Biochemist: How does a small protein grip a site that combines an exposed strand edge, greasy helix faces and several arginines? The target is an HK97 gp10 family phage protein from Acinetobacter.

Its sequence is: MDSFSIWQGEQQVTQKLRLLADKKVVRRITRKAARRGMNIVRNEARQNAKMIDDPETAANIAKNIKVASGRVRNKDVISMRVGVDGGAAFNGRPAKITSGGDTRHWRFIELGTAYIPAIPFMRIAFYNNIDSVISTFAQVFSDELDLELAKL

The starting minibinder is: MDKEFEKALKEILEELEESGYEILDVIVYPFPEKAGIYIIFAFLKKKGSDEEPFFEMVVLKKS

Folding the sequences together gives this model.
């Protein structure tokens, strides 16, 4: 039995456990991994939106689909969001000007109304890709953890 | 296993509602309990607002 190999394994485990206890490192890695995963949803949602956008209007839902970090109060939580940016008014603030124009109508397409059945193009993009989001999160998290370990 | 996951899920959902969000749909993915990481996906809208809905991936790391 090669004692050098056994001794290296113990050092790696100890160093990884130390990194996993470092809240700043874990938050940075988690945010990056979550963004990479949610980009997959954004990409399919953009494709789905192209199939429902009205080419006769200036509004372009696909251009307004974004990934962004959410605000969190709990340091043990990371939030990553995918949504349609633009057109929404916030508590006395003017509507946001975005490259796809005023796309606030997308919520009626996604959720439906009393007169219009739902076409849940965002939820479909998510449901079709949940396994890919998770596998990408895990891969990016592992790769970034290894990069941090290499700096020690 | 199931009980720790259910507890973590309840805590996250309660925090979202206390923060003023309406939960339109929840997709729970039981990420393995390795390293104390829990992952939840939610479709949310802020209550009493004309704000647009969005998808949120919530990652909780328990010590």
């Amino acid at each position: 039995m090669d004692s050098f190999s056994i001794w290296q394994g113990e050092q790696q485990v100890t160093q990884k456990l130390r990194l996993l206890a470092d809240k700043k490192v874990v938050r940075r890695i988690t945010r990056k991994a979550a963004r990479r995963g949610m980009n997959i949803v954004r990409n399919e949602a953009r494709q789905n939106a192209k199939m429902i956008d009205d080419p006769e209007t200036a509004a372009n839902i696909a251009k307004n689909i974004k990934v962004a970090s959410g605000r969190v109060r709990n340091k043990d939580v990371i939030s990553m969001r995918v949504g349609v940016d633009g057109g929404a008014a916030f508590n006395g603030r003017p509507a946001k000007i975005t490259s796809g124009g005023d796309t606030r109508h997308w919520r009626f397409i996604e959720l439906g109304t009393a007169y219009i059945p739902a076409i849940p193009f965002m939820r479909i993009a998510f449901y079709n890709n949940i396994d890919s989001v998770i596998s990408t999160f895990a891969q990016v998290f592992s790769d970034e953890l290894d990069l941090e370990l290499a700096k020690l | 296993m199931d009980k720790e996951f259910e507890k973590a899920l309840k805590e996250i959902l309660e925090e979202l509602e206390e923060s003023g969000y309406e939960i339109l749909d929840v997709i729970v993915y039981p990420f393995p309990e390795k390293a104390g990481i829990y992952i939840i996906f939610a479709f949310l809208k802020k209550k009493g607002s004309d704000e647009e809905p969005f998808f949120e991936m919530v990652v909780l790391k328990k010590s």

Structural biologist: Every structure and binding effect here is inferred by computation, not observed. The binder's third strand pairs with target residues 76 to 82, while its sheet covers the helices. Each candidate modifies the current lead, initially the starting design. Edited residues are the binder's, and the partners they touch are the target's.

Biochemist: What about S19->Q, where the helix serine grazes R73?

Structural biologist: The predicted effect is neutral, so serine stays. Glutamine only brushes R71 and R81, probably too lightly to matter.

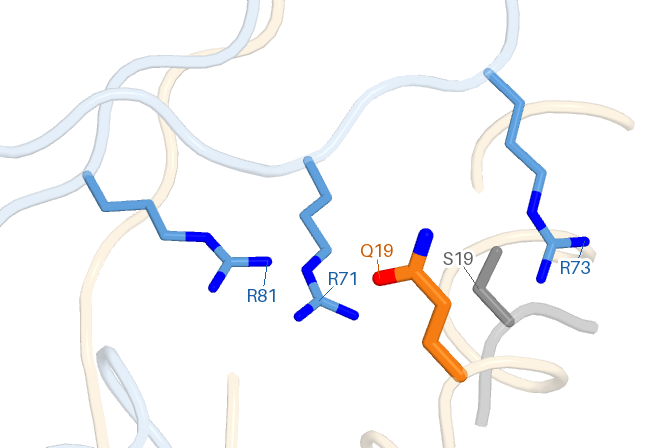
S19->Q, with the old side chain gray, the new one orange, and target R71, R73 and R81 blue. Here and below, any dashes link polar atoms that lie close in one sampled model; a bond that most other predictions lack is treated as absent in the text.

Biochemist: And V58->F on the third strand? Valine scarcely reaches V77 and I78.

Structural biologist: The calculation strongly favors it, making this the current lead. The ring rests against V72, V77 and S79, apparently filling space that valine leaves open.

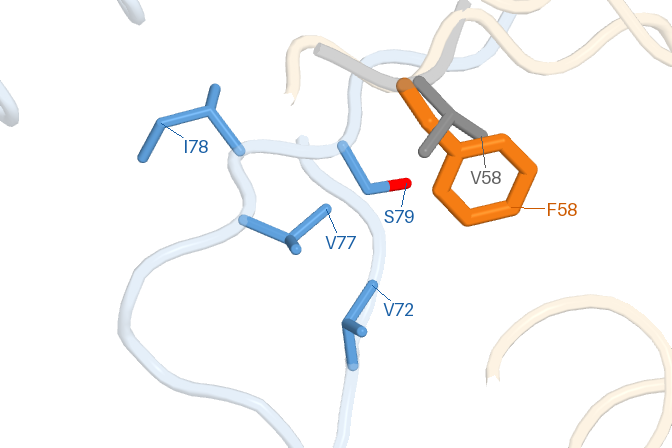
V58->F beside target V72, V77, I78 and S79.

Biochemist: F43, on the second strand, lies against R123. What does F43->E do?

Structural biologist: This candidate is expected to be a stronger binder, and the edit carries forward. Glutamate keeps that contact, adding a salt bridge to R123 and a hydrogen bond to Y127. Charge pairing seems to suit this spot.

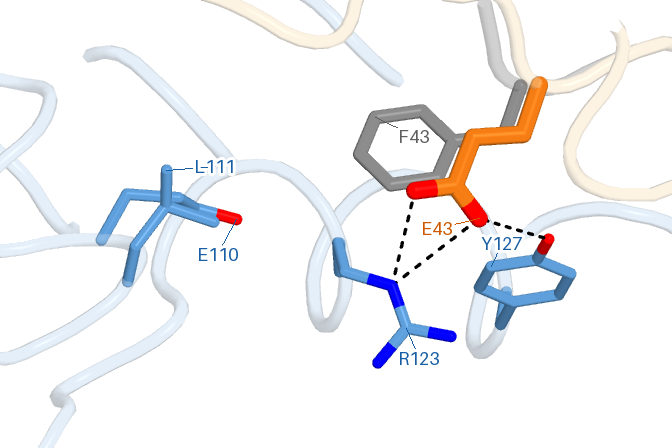
F43->E with target E110, L111, R123 and Y127.

Biochemist: How about E11->K, where the helix just grazes N74?

Structural biologist: The predicted effect is negative. Lysine finds no steady partner, and binder E15 loses contacts with V72 and the R73 backbone. Positive charge may be unwelcome near this arginine-bearing loop.

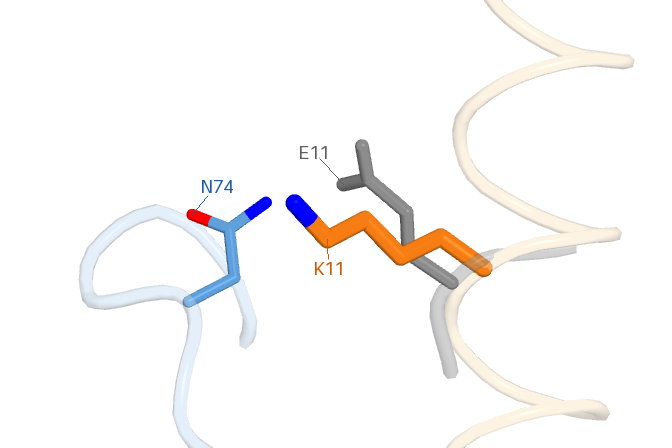
E11->K near target N74.

Biochemist: Further along the helix, E18 forms a salt bridge with R73. And E18->I?

Structural biologist: By the model, it is less likely to bind. Isoleucine makes no lasting contact, and the missing charge pair is the likely cost.

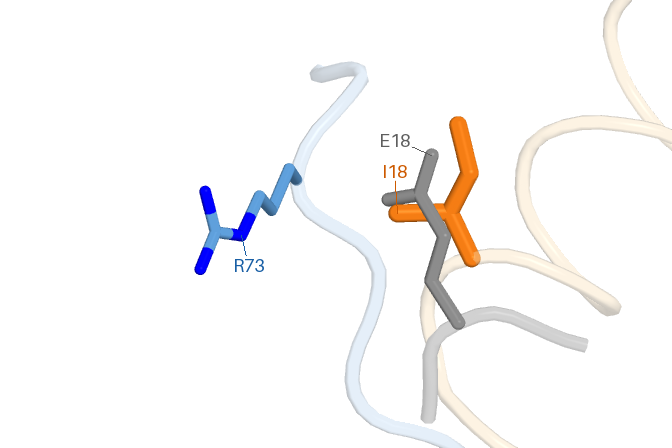
E18->I near target R73.

Biochemist: What of V59->T? Valine contacts T30 and F137 and pairs with the I78 backbone.

Structural biologist: The calculation disfavors it. Threonine retains all those contacts, so they don't explain the result. Perhaps its hydroxyl is costly to bury beside F137.

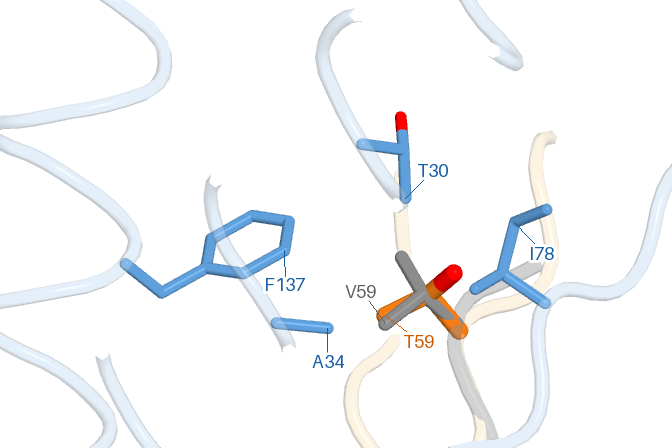
V59->T among target T30, A34, I78 and F137.

Biochemist: Take F31->I with F55->T. On the first strand, F31 touches I134, F137 and A138. On the third, F55 sits against V82, M122, R123 and F126 and pairs with the V82 backbone.

Structural biologist: A much weaker binder is expected. The pose shifts, I31 has no stable partner, and T55 keeps only F126. Losing aromatic bulk probably hurts, though neither edit can be blamed alone.

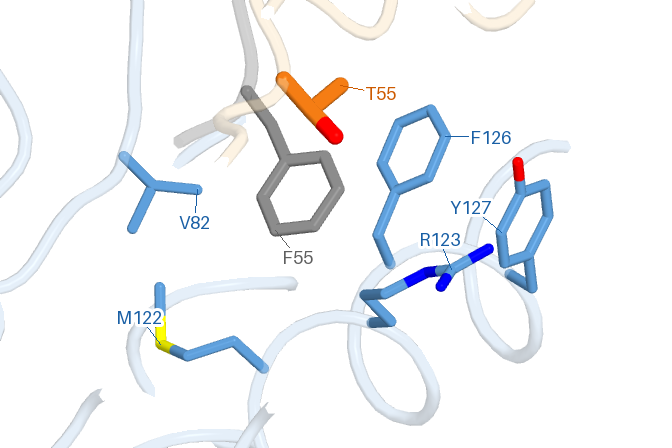
F55->T with target V82, M122, R123, F126 and Y127.

Biochemist: And the reversal F58->V, replacing the ring that touches V72, V77 and S79?

Structural biologist: Its predicted effect is negative, so F58 stays. Valine again hardly reaches V77 and I78, supporting the idea that size matters here.

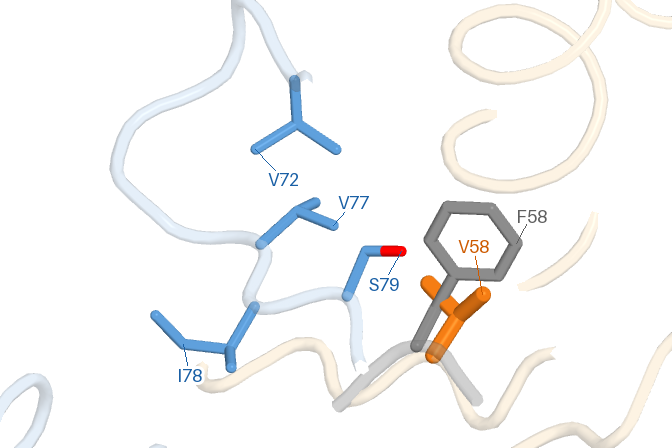
F58->V beside target V72, V77, I78 and S79.

Biochemist: What about E15->Y with E56->Q? On the helix, E15 touches V72 and R73 and hydrogen-bonds to the R73 backbone. On the third strand, E56 hydrogen-bonds to S79 and forms a salt bridge with R81.

Structural biologist: The pair is heavily disfavored by the calculation. Tyrosine merely leans on R73, while glutamine keeps S79 and R81 but loses the salt bridge. Either missing carboxylate could be responsible.

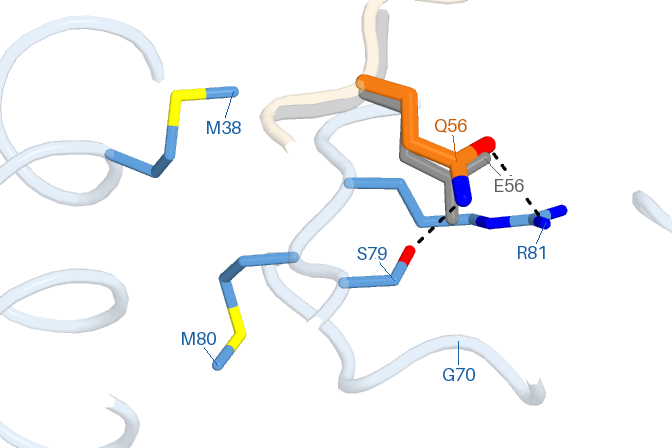
E56->Q with target S79, M80 and R81.

Biochemist: How does F31->Y fare, at the ring touching I134, F137 and A138?

Structural biologist: It is about as likely to bind, by the model, and F31 stays. Tyrosine holds no steady contact, but binder Y29 picks up I130, which may compensate.

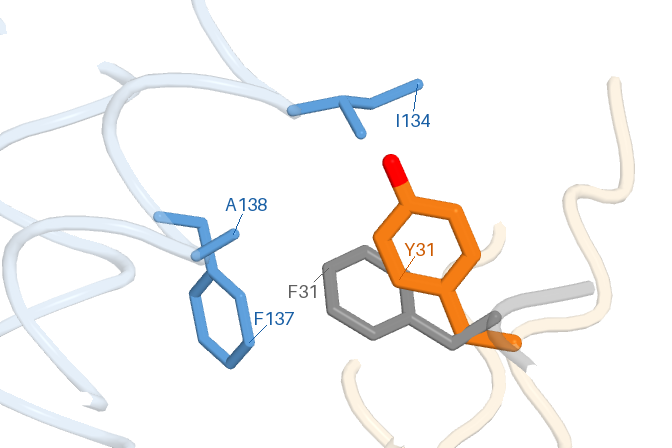
F31->Y near target I134, F137 and A138.

Biochemist: On the second strand, K46 brushes A89. What does K46->A do?

Structural biologist: The calculation has no real preference, so the current lead stands. Alanine has no persistent partner, suggesting that lysine's light touch adds little.

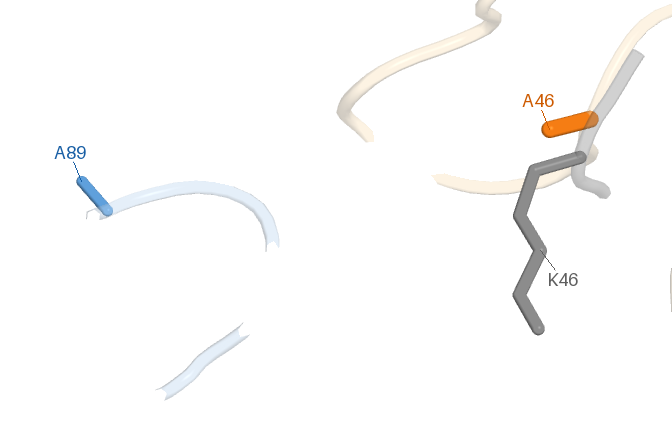
K46->A near target A89.

Biochemist: And E15->L alone, where glutamate touches V72 and R73 and bonds to the latter's backbone?

Structural biologist: By the model, this candidate is far less likely to bind. Leucine retains only V72. Like tyrosine, it loses the hydrogen bond, which may be what anchors the helix to this target loop.

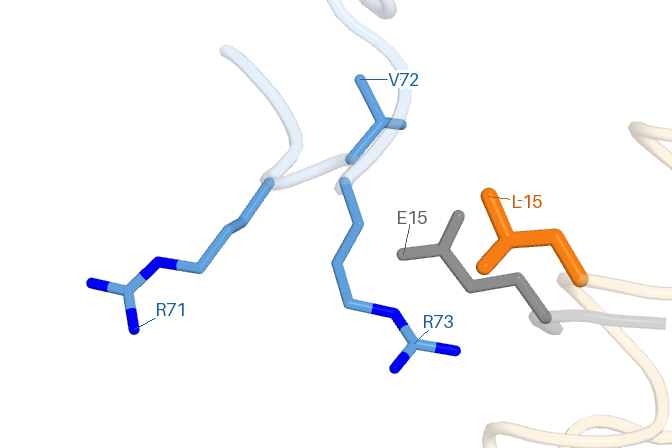
E15->L beside target R71, V72 and R73.

Biochemist: Consider F55->E with M57->L. F55 touches V82, M122, R123 and F126, while M57 touches A34, M38, V133 and F137. Both pair with the target strand's backbone.

Structural biologist: The predicted effect is strongly negative. No reliable pose emerges, so the new contacts are unknown. Burying a charge is a plausible cause, but leucine's share can't be separated.

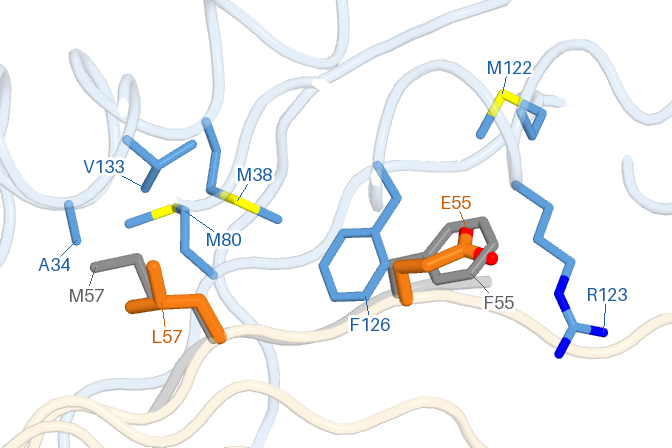
F55->E and M57->L with target A34, M38, M80, M122, R123, F126 and V133.

Biochemist: In the loop before the third strand, E52 touches A89 and W106. What about E52->P?

Structural biologist: It is favored by the calculation and joins the current lead. Proline nestles against W106, R107, E110 and L111, and binder D50 gains a salt bridge to R107. The ring may both stiffen the loop and supply nonpolar surface.

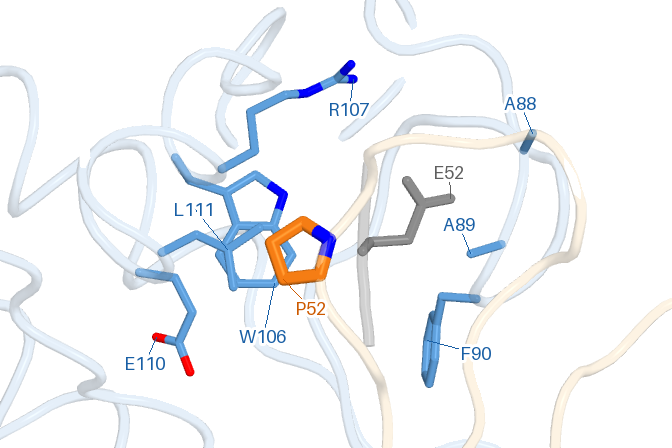
E52->P with target A89, W106, R107, E110 and L111.

Biochemist: And I39->V with K61->L? On the second strand, I39 touches F137. On the third, K61 touches L20 and V26 and bonds to the L20 backbone.

Structural biologist: Predicted binding is essentially unchanged, and neither edit is kept. V39 meets I134, while L61 touches V26 and T30 and pairs with the D76 backbone. These may be even trades.

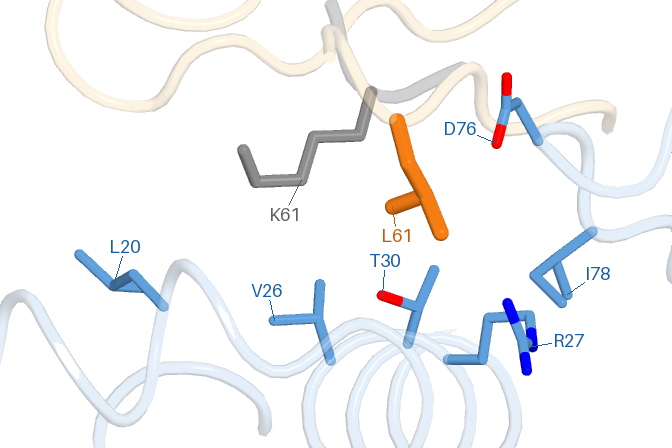
K61->L with target L20, V26, T30 and D76.

Biochemist: What of I27->L on the first strand, where isoleucine skims Y127 and I130?

Structural biologist: An equally strong binder is expected, so I27 remains. Leucine settles against I130, apparently too modest a change to matter.

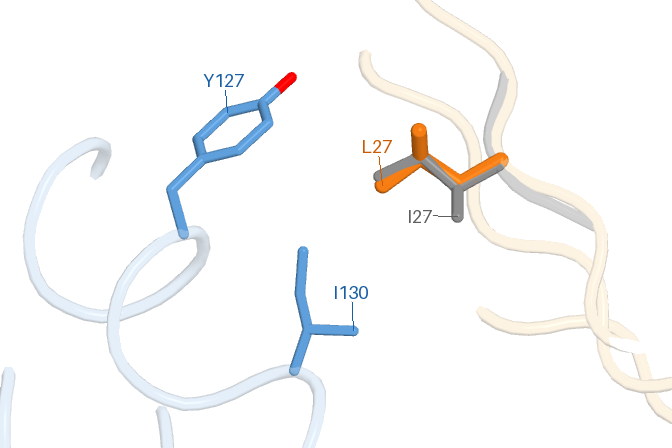
I27->L near target Y127 and I130.

Biochemist: How about P32->N with L60->W? On the first strand, P32 has no regular partner, and on the third, L60 touches V77.

Structural biologist: This candidate is more likely to bind, by the model, and both edits carry forward. Asparagine reaches E10, tryptophan covers D76 and V77, and binder E15 gains a salt bridge to R73. Broader coverage probably helps, though neither edit is isolated.

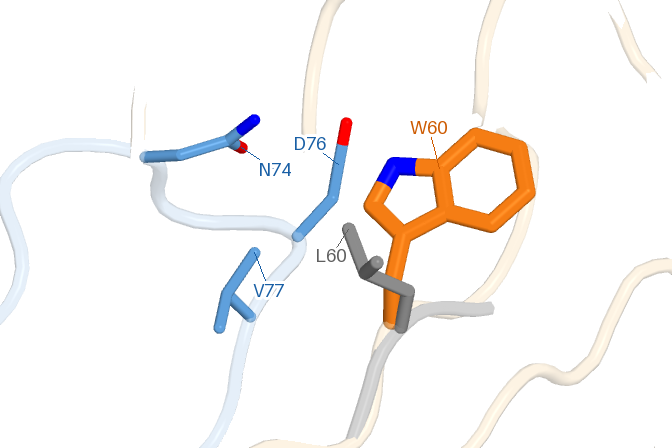
L60->W beside target N74, D76 and V77.

Biochemist: On the second strand, F41 touches F126, I130, V133 and I134. And F41->L?

Structural biologist: The predicted effect is negligible, and F41 stays. Leucine keeps F126 and I130, which may be enough.

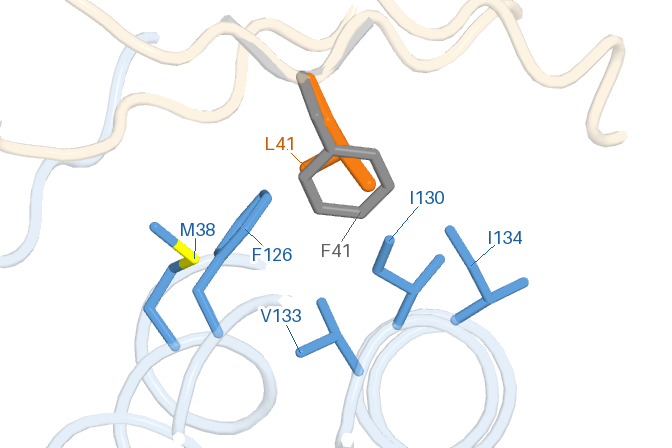
F41->L with target M38, F126, I130, V133 and I134.

Biochemist: Which design comes out best overall?

Structural biologist: The one carrying V58->F, F43->E, E52->P, P32->N and L60->W, which is expected to be a far stronger binder than the start.

Its sequence is: MDKEFEKALKEILEELEESGYEILDVIVYPFNEKAGIYIIFAELKKKGSDEPPFFEMFVWKKS

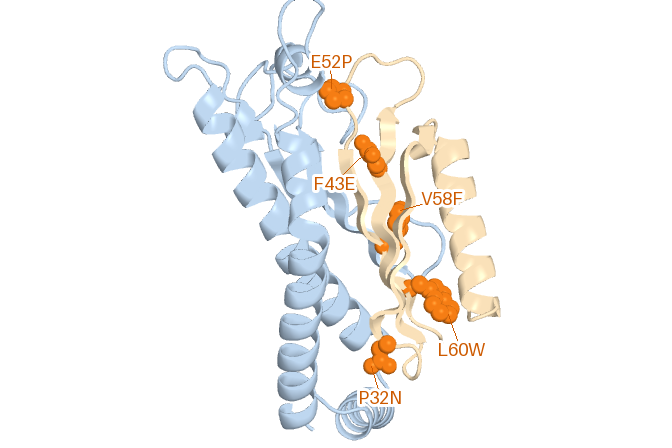
The final complex, with the target pale blue, the binder pale orange, and side chains that differ from the start as orange spheres.

Biochemist: So what does this target want from a binder?

Structural biologist: The predictions favor a strand that pairs with the target's edge and presents hydrophobic side chains: F55, M57 and V59 toward the helices, and a large ring at 58 on the other face. Around that core, they favor binder acids, with E15 and E18 at target R73 and E43 at target R123, plus proline at 52 against target W106. Support for binder F55, M57, E56, N32 and W60 comes only from paired edits, while positions 27, 31, 41 and 46 tolerate some change.

The predictions argue against making binder E15 or E18 hydrophobic, putting lysine at 11, shrinking 58, or bringing polar side chains onto the strand's buried face.